The starting design is a 121-residue nanobody (VHH) that has no reliably predicted position on its target, a fimbrial operon regulator from Morganellaceae. All structures and binding effects described here are computed, and only experiments could confirm them.

Target sequence: MIKYNVNEEFVRASQRVNDINKLIGFFLKDIRKSNNLTGEEIAKKLDISQQQWSRYERGVNKLSLDKLLVILLILDVSPHEVLDYLFDYIATEVKKENALDAMIFT

Starting nanobody: QVQLVESGGGVVQPGRSLRLSCAASGFIFSIYRMGWYRQAPGKQRELVASISSPRGDANYADSVKGRFTISRDNSKNTMYLQMNSLKPEDTAVYYCAKLRWSGSGFVPDYWGQGTQVTVSS

A model of the two together, with the target as the first chain:
Amino acid sequence: MIKYNVNEEFVRASQRVNDINKLIGFFLKDIRKSNNLTGEEIAKKLDISQQQWSRYERGVNKLSLDKLLVILLILDVSPHEVLDYLFDYIATEVKKENALDAMIFT
Amino acid sequence: QVQLVESGGGVVQPGRSLRLSCAASGFIFSIYRMGWYRQAPGKQRELVASISSPRGDANYADSVKGRFTISRDNSKNTMYLQMNSLKPEDTAVYYCAKLRWSGSGFVPDYWGQGTQVTVSS
Repeated sequence: MIKYNVNEEFVRASQRVNDINKLIGFFLKDIRKSNNLTGEEIAKKLDISQQQWSRYERGVNKLSLDKLLVILLILDVSPHEVLDYLFDYIATEVKKENALDAMIFT
Repeated sequence: QVQLVESGGGVVQPGRSLRLSCAASGFIFSIYRMGWYRQAPGKQRELVASISSPRGDANYADSVKGRFTISRDNSKNTMYLQMNSLKPEDTAVYYCAKLRWSGSGFVPDYWGQGTQVTVSS
């Protein structure tokens, strides 16, 4: 098991991530595709336009936390799955920047 | 119900190749980091390789870097391990794992049954 100061390193990595909206957009696209939904179909479930949905997926528009939670509820996705996804990205970026050759996973 | 089923193990001579597959079901495969672990007789289970959920970012144990390649196909809910230039020390049971964030790192959440890889001259 590899341990390091997770809070400090992750705060630094998250500050260097320029657009959390893009990360969430990638997540939403994966969830949509795994549910076999088109952009139009999911937009209809959310009572928004297909263009607005596409902007969320591309990270162009900010997605508020309350809207994200509604999307997760409609798609039956746990908020923990979003956190796992975001921390996977951040942990990967921390490893690259620190050039660690040791495994960060147990 | 999470299920992970490994296949592709076997007995091969040193220097040969094998490709392992892990078929996943019961969860949204595309959003989870996945990993290959191995356990040689009398040893602790060790991480061989892991692959990020955004696809494409792989991590490898030093002992397999340059010889093994992890990949995933989210459309088929399947993870792969291409093992080239196999050595006797690669002999182990290989396990597929679904990983989760523990608060300080990624840890195995669910395991497959394992597939035996034996490299002998």

Residues are numbered sequentially along each chain, not by an antibody scheme. Every change is in one of the nanobody's binding loops (CDR1, CDR2 and CDR3), and each trial is compared with the parent sequence, meaning the best design so far.

## Trial 1: F106W

F106 lies in CDR3 and, without a settled pose, has no assignable partners. Is the F106W variant predicted to be a stronger binder than the parent sequence, or a weaker one?

A weaker one. The nanobody's placement stays uncertain with the larger ring, so contacts cannot explain the loss.

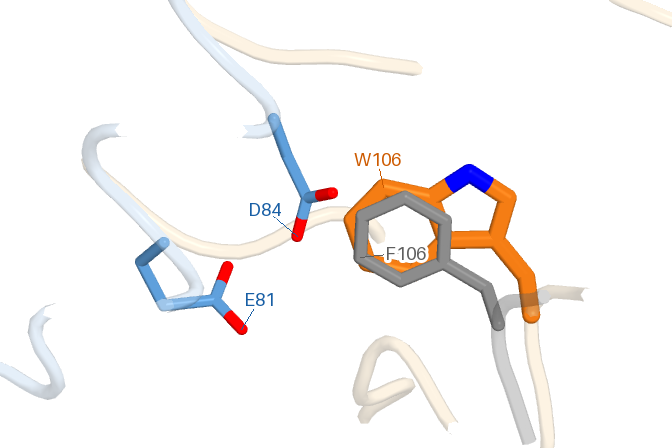
F106W near target E81 and D84, with the parent laid onto the new pose, the old side chain gray, the new one orange and target residues blue. Throughout, dashed lines are the polar contacts of just the one model drawn; the text goes by what most predictions agree on, which may be fewer bonds.

## Trial 2: S52R

S52 is a small CDR2 residue whose partners are also undefined. Is S52R expected to enhance affinity, reduce it or leave it alone?

It is expected to reduce affinity. Arginine adds length and positive charge, but no dependable structure emerges to show whether either is responsible.

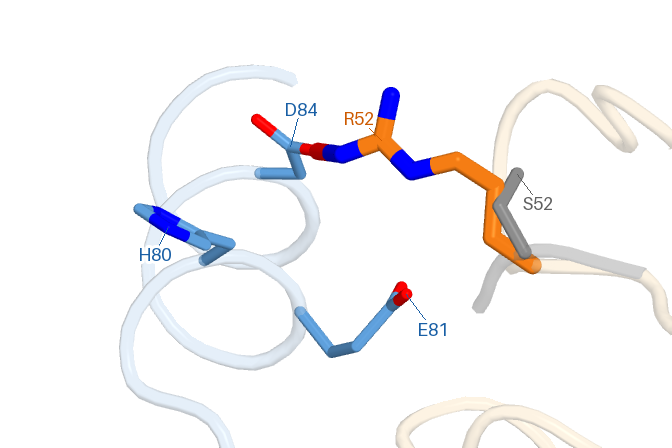
S52R near target H80, E81 and D84, with the parent laid onto the new pose.

## Trial 3: I31L/R33K/S53R

Binder I31 and R33 belong to CDR1 and S53 to CDR2, none with established contacts. Does I31L/R33K/S53R favour or disfavour predicted binding?

It disfavours predicted binding. The pose remains unresolved, and the two conservative swaps cannot be separated from the added arginine.

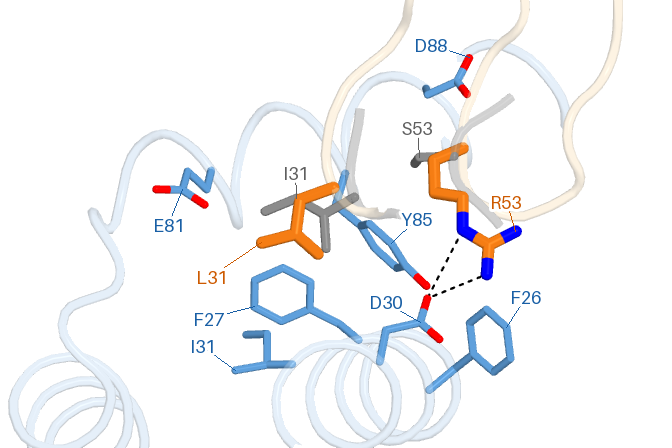
I31L and S53R, with target residues including F27, D30, Y85 and D88.

## Trial 4: D57N/N59Y/G105L

D57N/N59Y/G105L removes a charge and adds a ring in CDR2, and replaces a flexible glycine in CDR3. The old residues have no defined partners. Should the modelled binder be stronger or weaker?

It is modelled as weaker. With no trustworthy placement, the cause stays open.

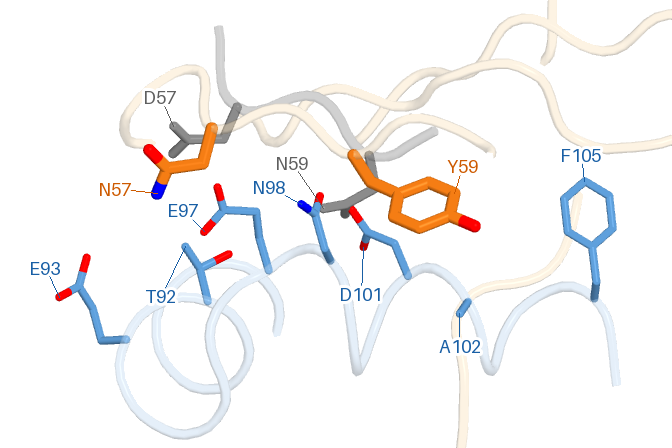
N59Y and D57N, with target residues including T92, E93 and E97.

## Trial 5: S52K

S52K puts a long, flexible amine in place of the CDR2 serine, whose contacts are still unknown. How should its computed effect on affinity be categorised?

As affinity-reducing. No clear pose results, though the matching result with arginine suggests that a long, positive side chain is unwelcome here.

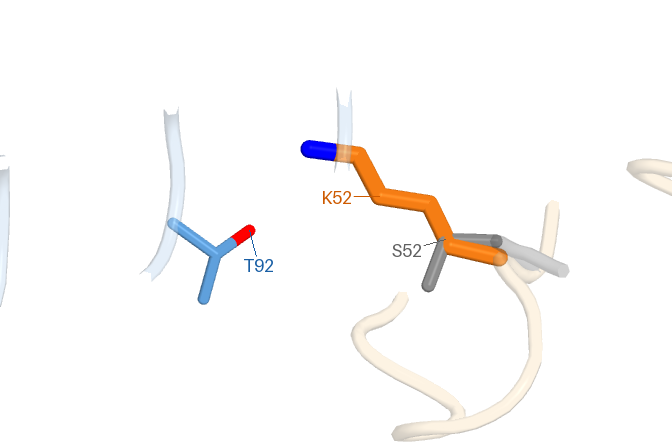
S52K near target T92, with the parent laid onto the new pose.

## Trial 6: F106H

F106H gives CDR3 a smaller, more polar ring in place of a phenylalanine with no assigned contacts. Does this help or hinder predicted binding?

It hinders predicted binding, and the uncertain pose offers no explanation. The starting design remains the parent sequence.

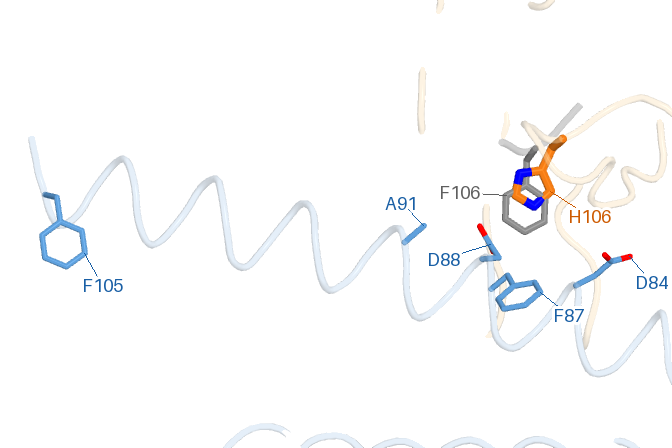
F106H, with target residues including D84, F87 and D88.

## Trial 7: Y32N

Y32 is a bulky CDR1 aromatic without defined partners. Which better describes the prediction for Y32N: a stronger binder or a weaker one?

A stronger binder. The nanobody now takes a credible pose, in which N32 hydrogen-bonds to target E81. A short amide can donate a hydrogen bond to a carboxylate, although removing the tyrosine's bulk may matter as much. Y32N is carried forward.

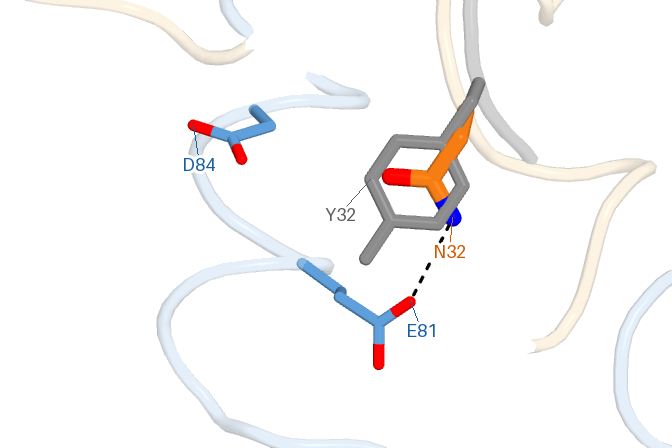
Y32N beside target E81 and D84.

## Trial 8: P54I

In CDR2, P54 rests against target Y85, D88 and Y89. Is P54I computed to be affinity-enhancing, affinity-reducing or neutral?

Affinity-enhancing. Isoleucine keeps those neighbours and also reaches target T92. Binder S52 gains hydrogen bonds to target D88 and T92, and binder R55 forms a salt bridge with target E93, while binder S53 leaves target Y85. The branched hydrocarbon plausibly suits the tyrosine surface, and the loop's adjustment may contribute. P54I joins the parent sequence.

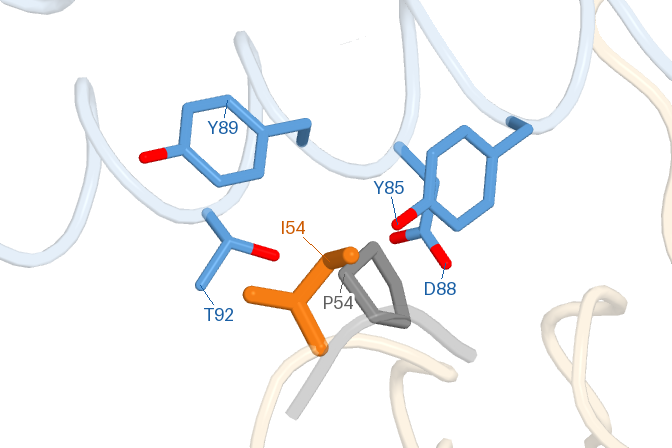
P54I against target Y85, D88, Y89 and T92.

## Trial 9: I54P/R55T/S104W

Binder I54 touches target Y85, D88, Y89 and T92. Its neighbour R55 pairs with target E93 but lies near the positive K96, and S104 in CDR3 grazes target I2, Y4 and A102. Does I54P/R55T/S104W favour or disfavour modelled binding?

It favours modelled binding, and the variant becomes the parent sequence. The pose shifts: the restored proline meets target Y85, D88 and Y89, T55 lies against target Y89 and T92, and W104 finds no lasting partner. Binder S53 regains target Y85, and binder D57 forms a salt bridge with target K96 while nearing the negative E93. Hydrogen bonds from binder N32, S53 and A58 to target E81, D88 and K95, respectively, are lost.

Threonine may help by covering the helix without repelling target K96, but no single change can be credited.

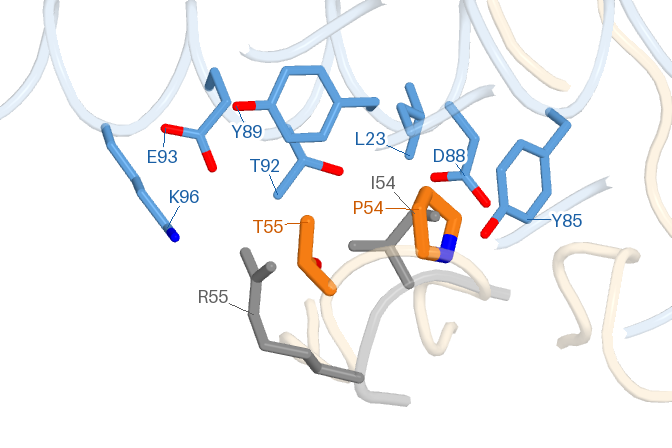
I54P and R55T, with target residues including Y85, Y89, T92, E93 and K96.

## Trial 10: W101Y

W101 in CDR3 lies against target D84 and F87, with a backbone hydrogen bond to D84. Is the W101Y variant expected to bind more strongly or more weakly?

More weakly. Tyrosine keeps the same partners and the backbone bond, so these do not explain the result. Its smaller ring may cover the patch less fully.

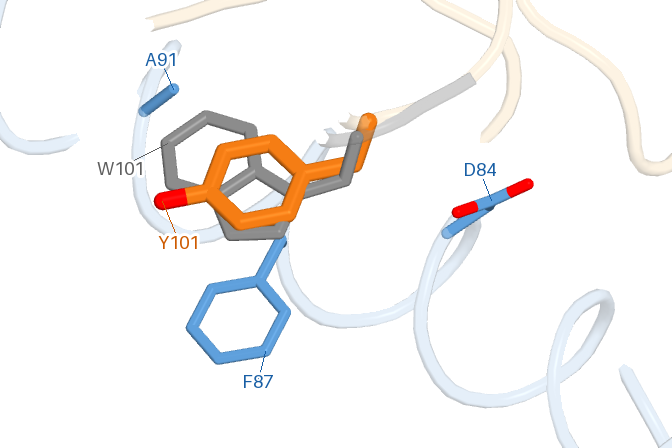
W101Y beside target D84, F87 and A91.

## Trial 11: I28L/N32D/S52I

In CDR1, I28 contacts target I31 and S34, and N32 just brushes target E81. In CDR2, S52 hydrogen-bonds to target D88. How does I28L/N32D/S52I affect predicted affinity?

It reduces predicted affinity greatly, and the pose becomes unreliable. Aspartate could be repelled by target E81, and isoleucine lacks the hydroxyl that bonds to D88, but the blame cannot be divided among the changes.

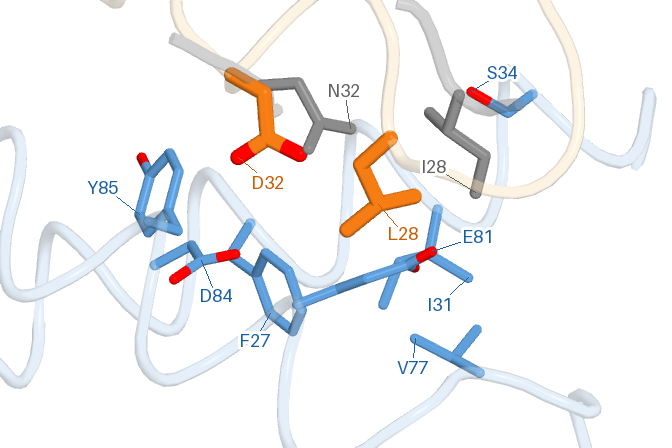
I28L and N32D, with target residues including I31, S34 and E81.

## Trial 12: P54N

Binder P54 sits against target Y85, D88 and Y89. Does P54N work for or against computed binding?

Strongly against it. N54 only skims target D30 and Y85. Binder R33 loses its hydrogen bond to target T92, and binder S53 its contact with Y85. New polar links from CDR2 to target D88 and K95 do not compensate. Since proline and isoleucine both fit here, the target's tyrosines appear to prefer a nonpolar partner.

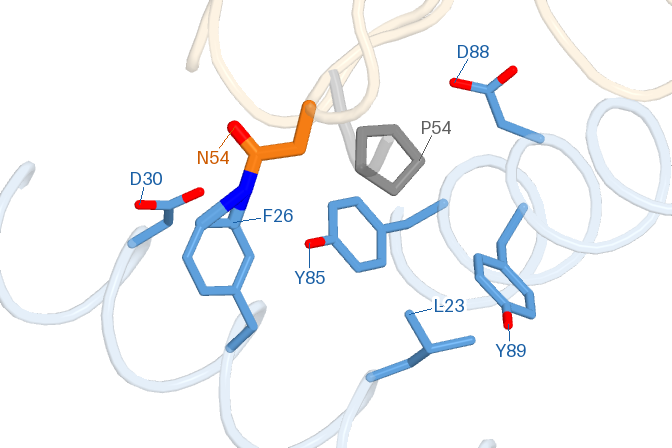
P54N, with target residues including D30, Y85, D88 and Y89.

## Trial 13: F106S

In the parent sequence, F106 presses against target F87 and D88. Does F106S give a stronger or a weaker predicted binder?

A far weaker one, with no dependable placement. Serine probably leaves the target's F87 ring without a hydrophobic partner. Tryptophan and histidine also fare worse in the starting design, suggesting that both the size and the nonpolar character of phenylalanine matter.

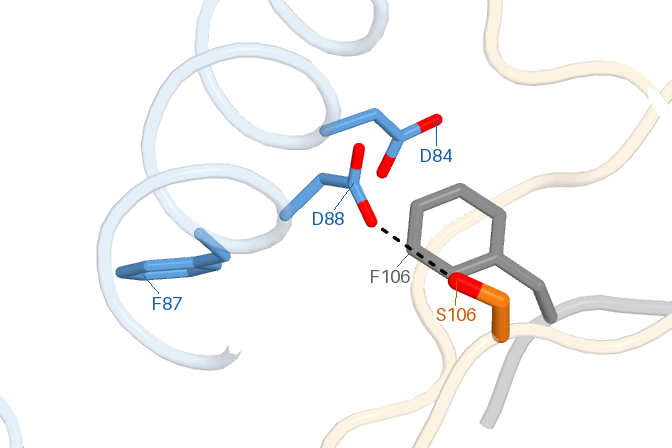
F106S near target D84, F87 and D88.

## Trial 14: S30Y

S30 in CDR1 makes only glancing contact with target D30. Would S30Y be classed as raising, lowering or preserving modelled affinity?

As lowering it sharply. Y30 lies against target D30 and I31 and hydrogen-bonds to the latter's backbone. However, binder I28 loses target S34, and binder I31 loses target D30. The large ring seems to make its contacts by displacing more useful ones.

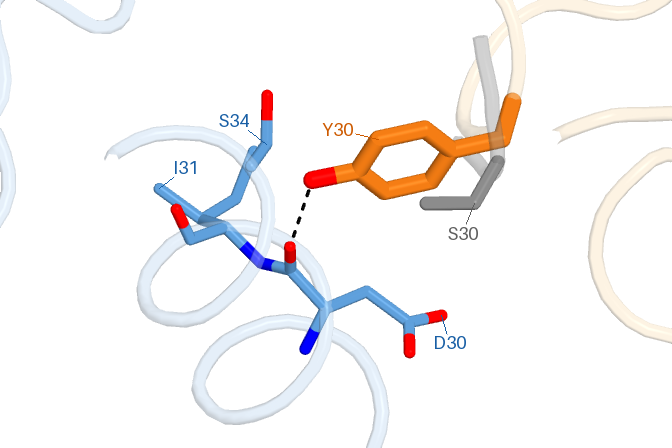
S30Y beside target D30, I31 and S34.

## Trial 15: S53A/T55I/D57V

Along CDR2, S53 touches target Y85 and makes a backbone hydrogen bond to D88, while T55 meets target Y89 and T92. Binder D57 contacts target T92 and pairs with K96, close to E93. Is S53A/T55I/D57V predicted to favour or disfavour binding?

To disfavour it heavily. A53 preserves the serine's contacts, but I55 and V57 retain only target T92. The hydrogen bonds from binder R33 to target T92 and from binder S52 to target D88 also disappear. Stripping the loop's polar groups probably disrupts a shared network, though no change is tested alone.

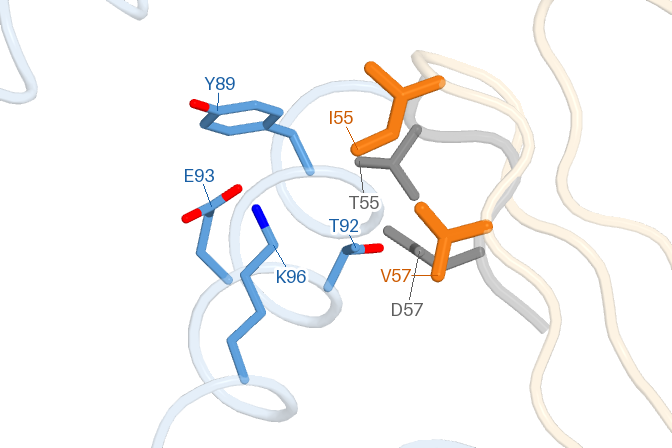
T55I and D57V near target Y89, T92, E93 and K96.

## Trial 16: S52N

Binder S52 donates a hydrogen bond to target D88. Is the S52N variant modelled as a tighter binder than the parent sequence, or a looser one?

A much looser one. N52 touches D88 but bonds to target T92 instead. The pose shifts, and binder R33 and T55 lose their hold on T92. Every replacement tried at position 52 is larger than serine, which suggests there is room for little beyond a hydroxyl.

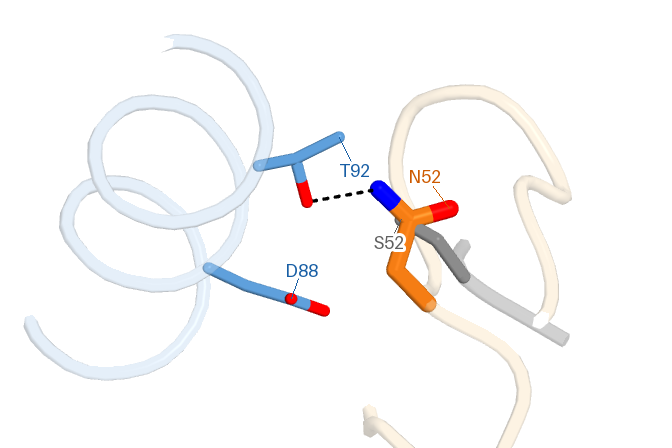
S52N beside target D88 and T92.

## Trial 17: S52N/R100E/W101F

Binder S52 bonds to target D88. In CDR3, R100 lightly contacts target D84, while W101 covers target D84 and F87 and makes a backbone bond to D84. Is S52N/R100E/W101F expected to enhance or reduce affinity?

To reduce it severely, leaving no settled pose. S52N is already very costly alone. Placing glutamate near target D84 and shrinking the aromatic ring may add to the damage, but their shares are unknown.

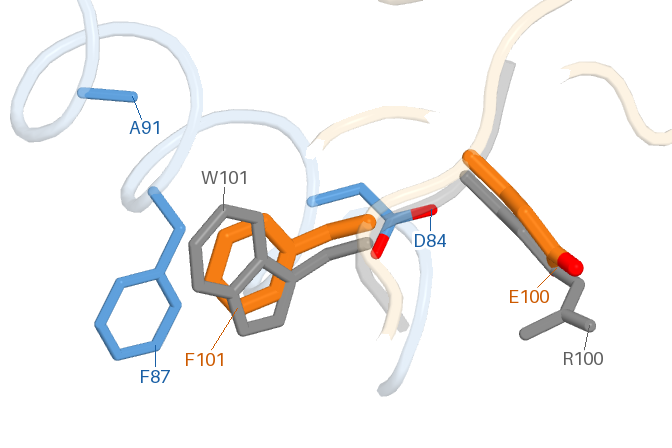
W101F and R100E near target D84, F87 and A91.

## Trial 18: I31H/S53Y/T55Q

Binder I31 nestles among target F27, D30, E81 and Y85. Binder S53 meets target Y85 and D88, and binder T55 meets target Y89 and T92. Does I31H/S53Y/T55Q support or undermine predicted binding?

It undermines predicted binding badly, and the nanobody can no longer be placed with confidence. Histidine brings polarity to a partly aromatic patch, while tyrosine and glutamine add bulk to a close-fitting loop. Any of these could be responsible.

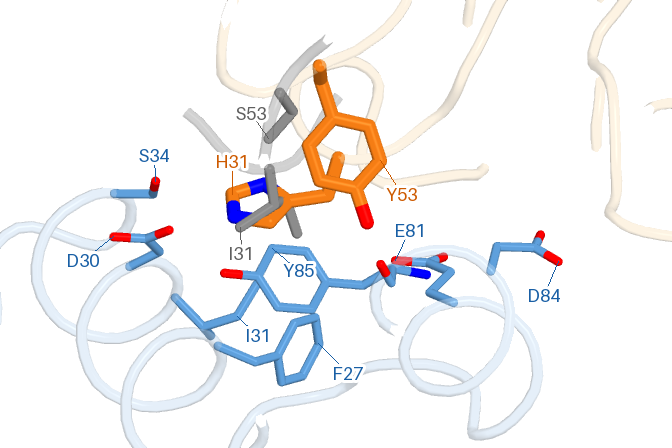
I31H and S53Y, with target residues including F27, D30, E81 and Y85.

## Trial 19: W101N

Binder W101 spans target D84 and F87 and has a backbone bond to D84. Which describes the computed result for W101N: stronger binding or weaker?

Weaker binding. N101 still touches D84 but loses F87 and the backbone bond. Together with the tyrosine result, this suggests that a broad aromatic surface serves this position best.

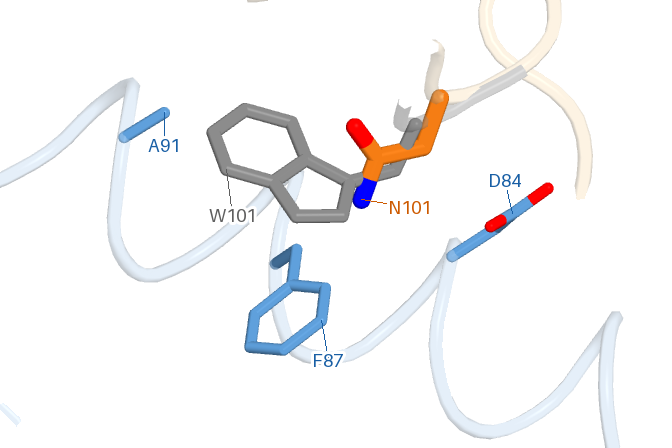
W101N near target D84, F87 and A91.

## What the target asks of a binder

The best design comes from trial 9 and carries Y32N/R55T/S104W relative to the start. It is predicted to bind far better than the starting nanobody, through an interface modelled with moderate confidence.

Its sequence: QVQLVESGGGVVQPGRSLRLSCAASGFIFSINRMGWYRQAPGKQRELVASISSPTGDANYADSVKGRFTISRDNSKNTMYLQMNSLKPEDTAVYYCAKLRWSGWGFVPDYWGQGTQVTVSS

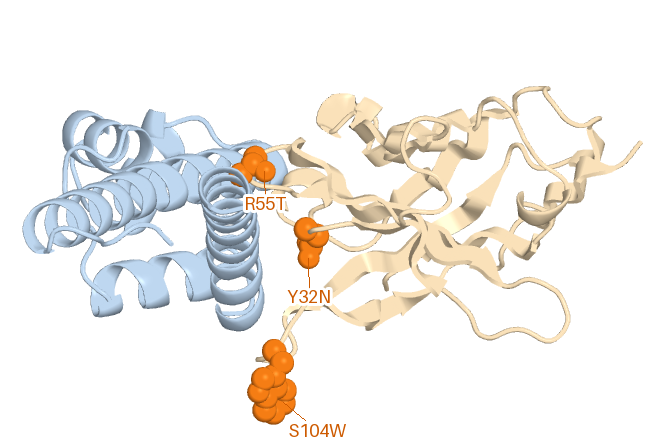
The whole final complex, with the target pale blue, the binder pale orange and the side chains changed by Y32N/R55T/S104W as orange spheres.

The predictions favour a binder that covers the target's helical surface from E81 to K96 and the adjoining patch from F27 to S34. Target D88 is central, receiving a salt bridge from binder R33, a hydrogen bond from S52 and a backbone bond from S53. Binder R33 also bonds to target T92, while binder D57 and N59 engage target K96 and K95, respectively. This network appears to suit a small hydroxyl at 52, a small residue at 53, a compact threonine at 55 and an acid at 57.

Around it, the predictions favour nonpolar side chains: aliphatic ones at binder positions 28 and 31, proline or isoleucine at 54 against target Y85 and Y89, and tryptophan at 101 with phenylalanine at 106 against target F87. Asparagine is preferred to tyrosine at 32. The preferences at 28, 31, 33, 53, 55, 57 and 59 are less certain, since they rest on contacts and combined changes, and W104 has no demonstrated role.

The predictions argue against enlarging position 52, adding a bulky ring at 30, putting a polar amide at 54 or shrinking the aromatics at 101 and 106. More tentatively, they discourage new acids beside target E81 and D84. An added contact offers little predicted benefit when it costs neighbouring residues theirs.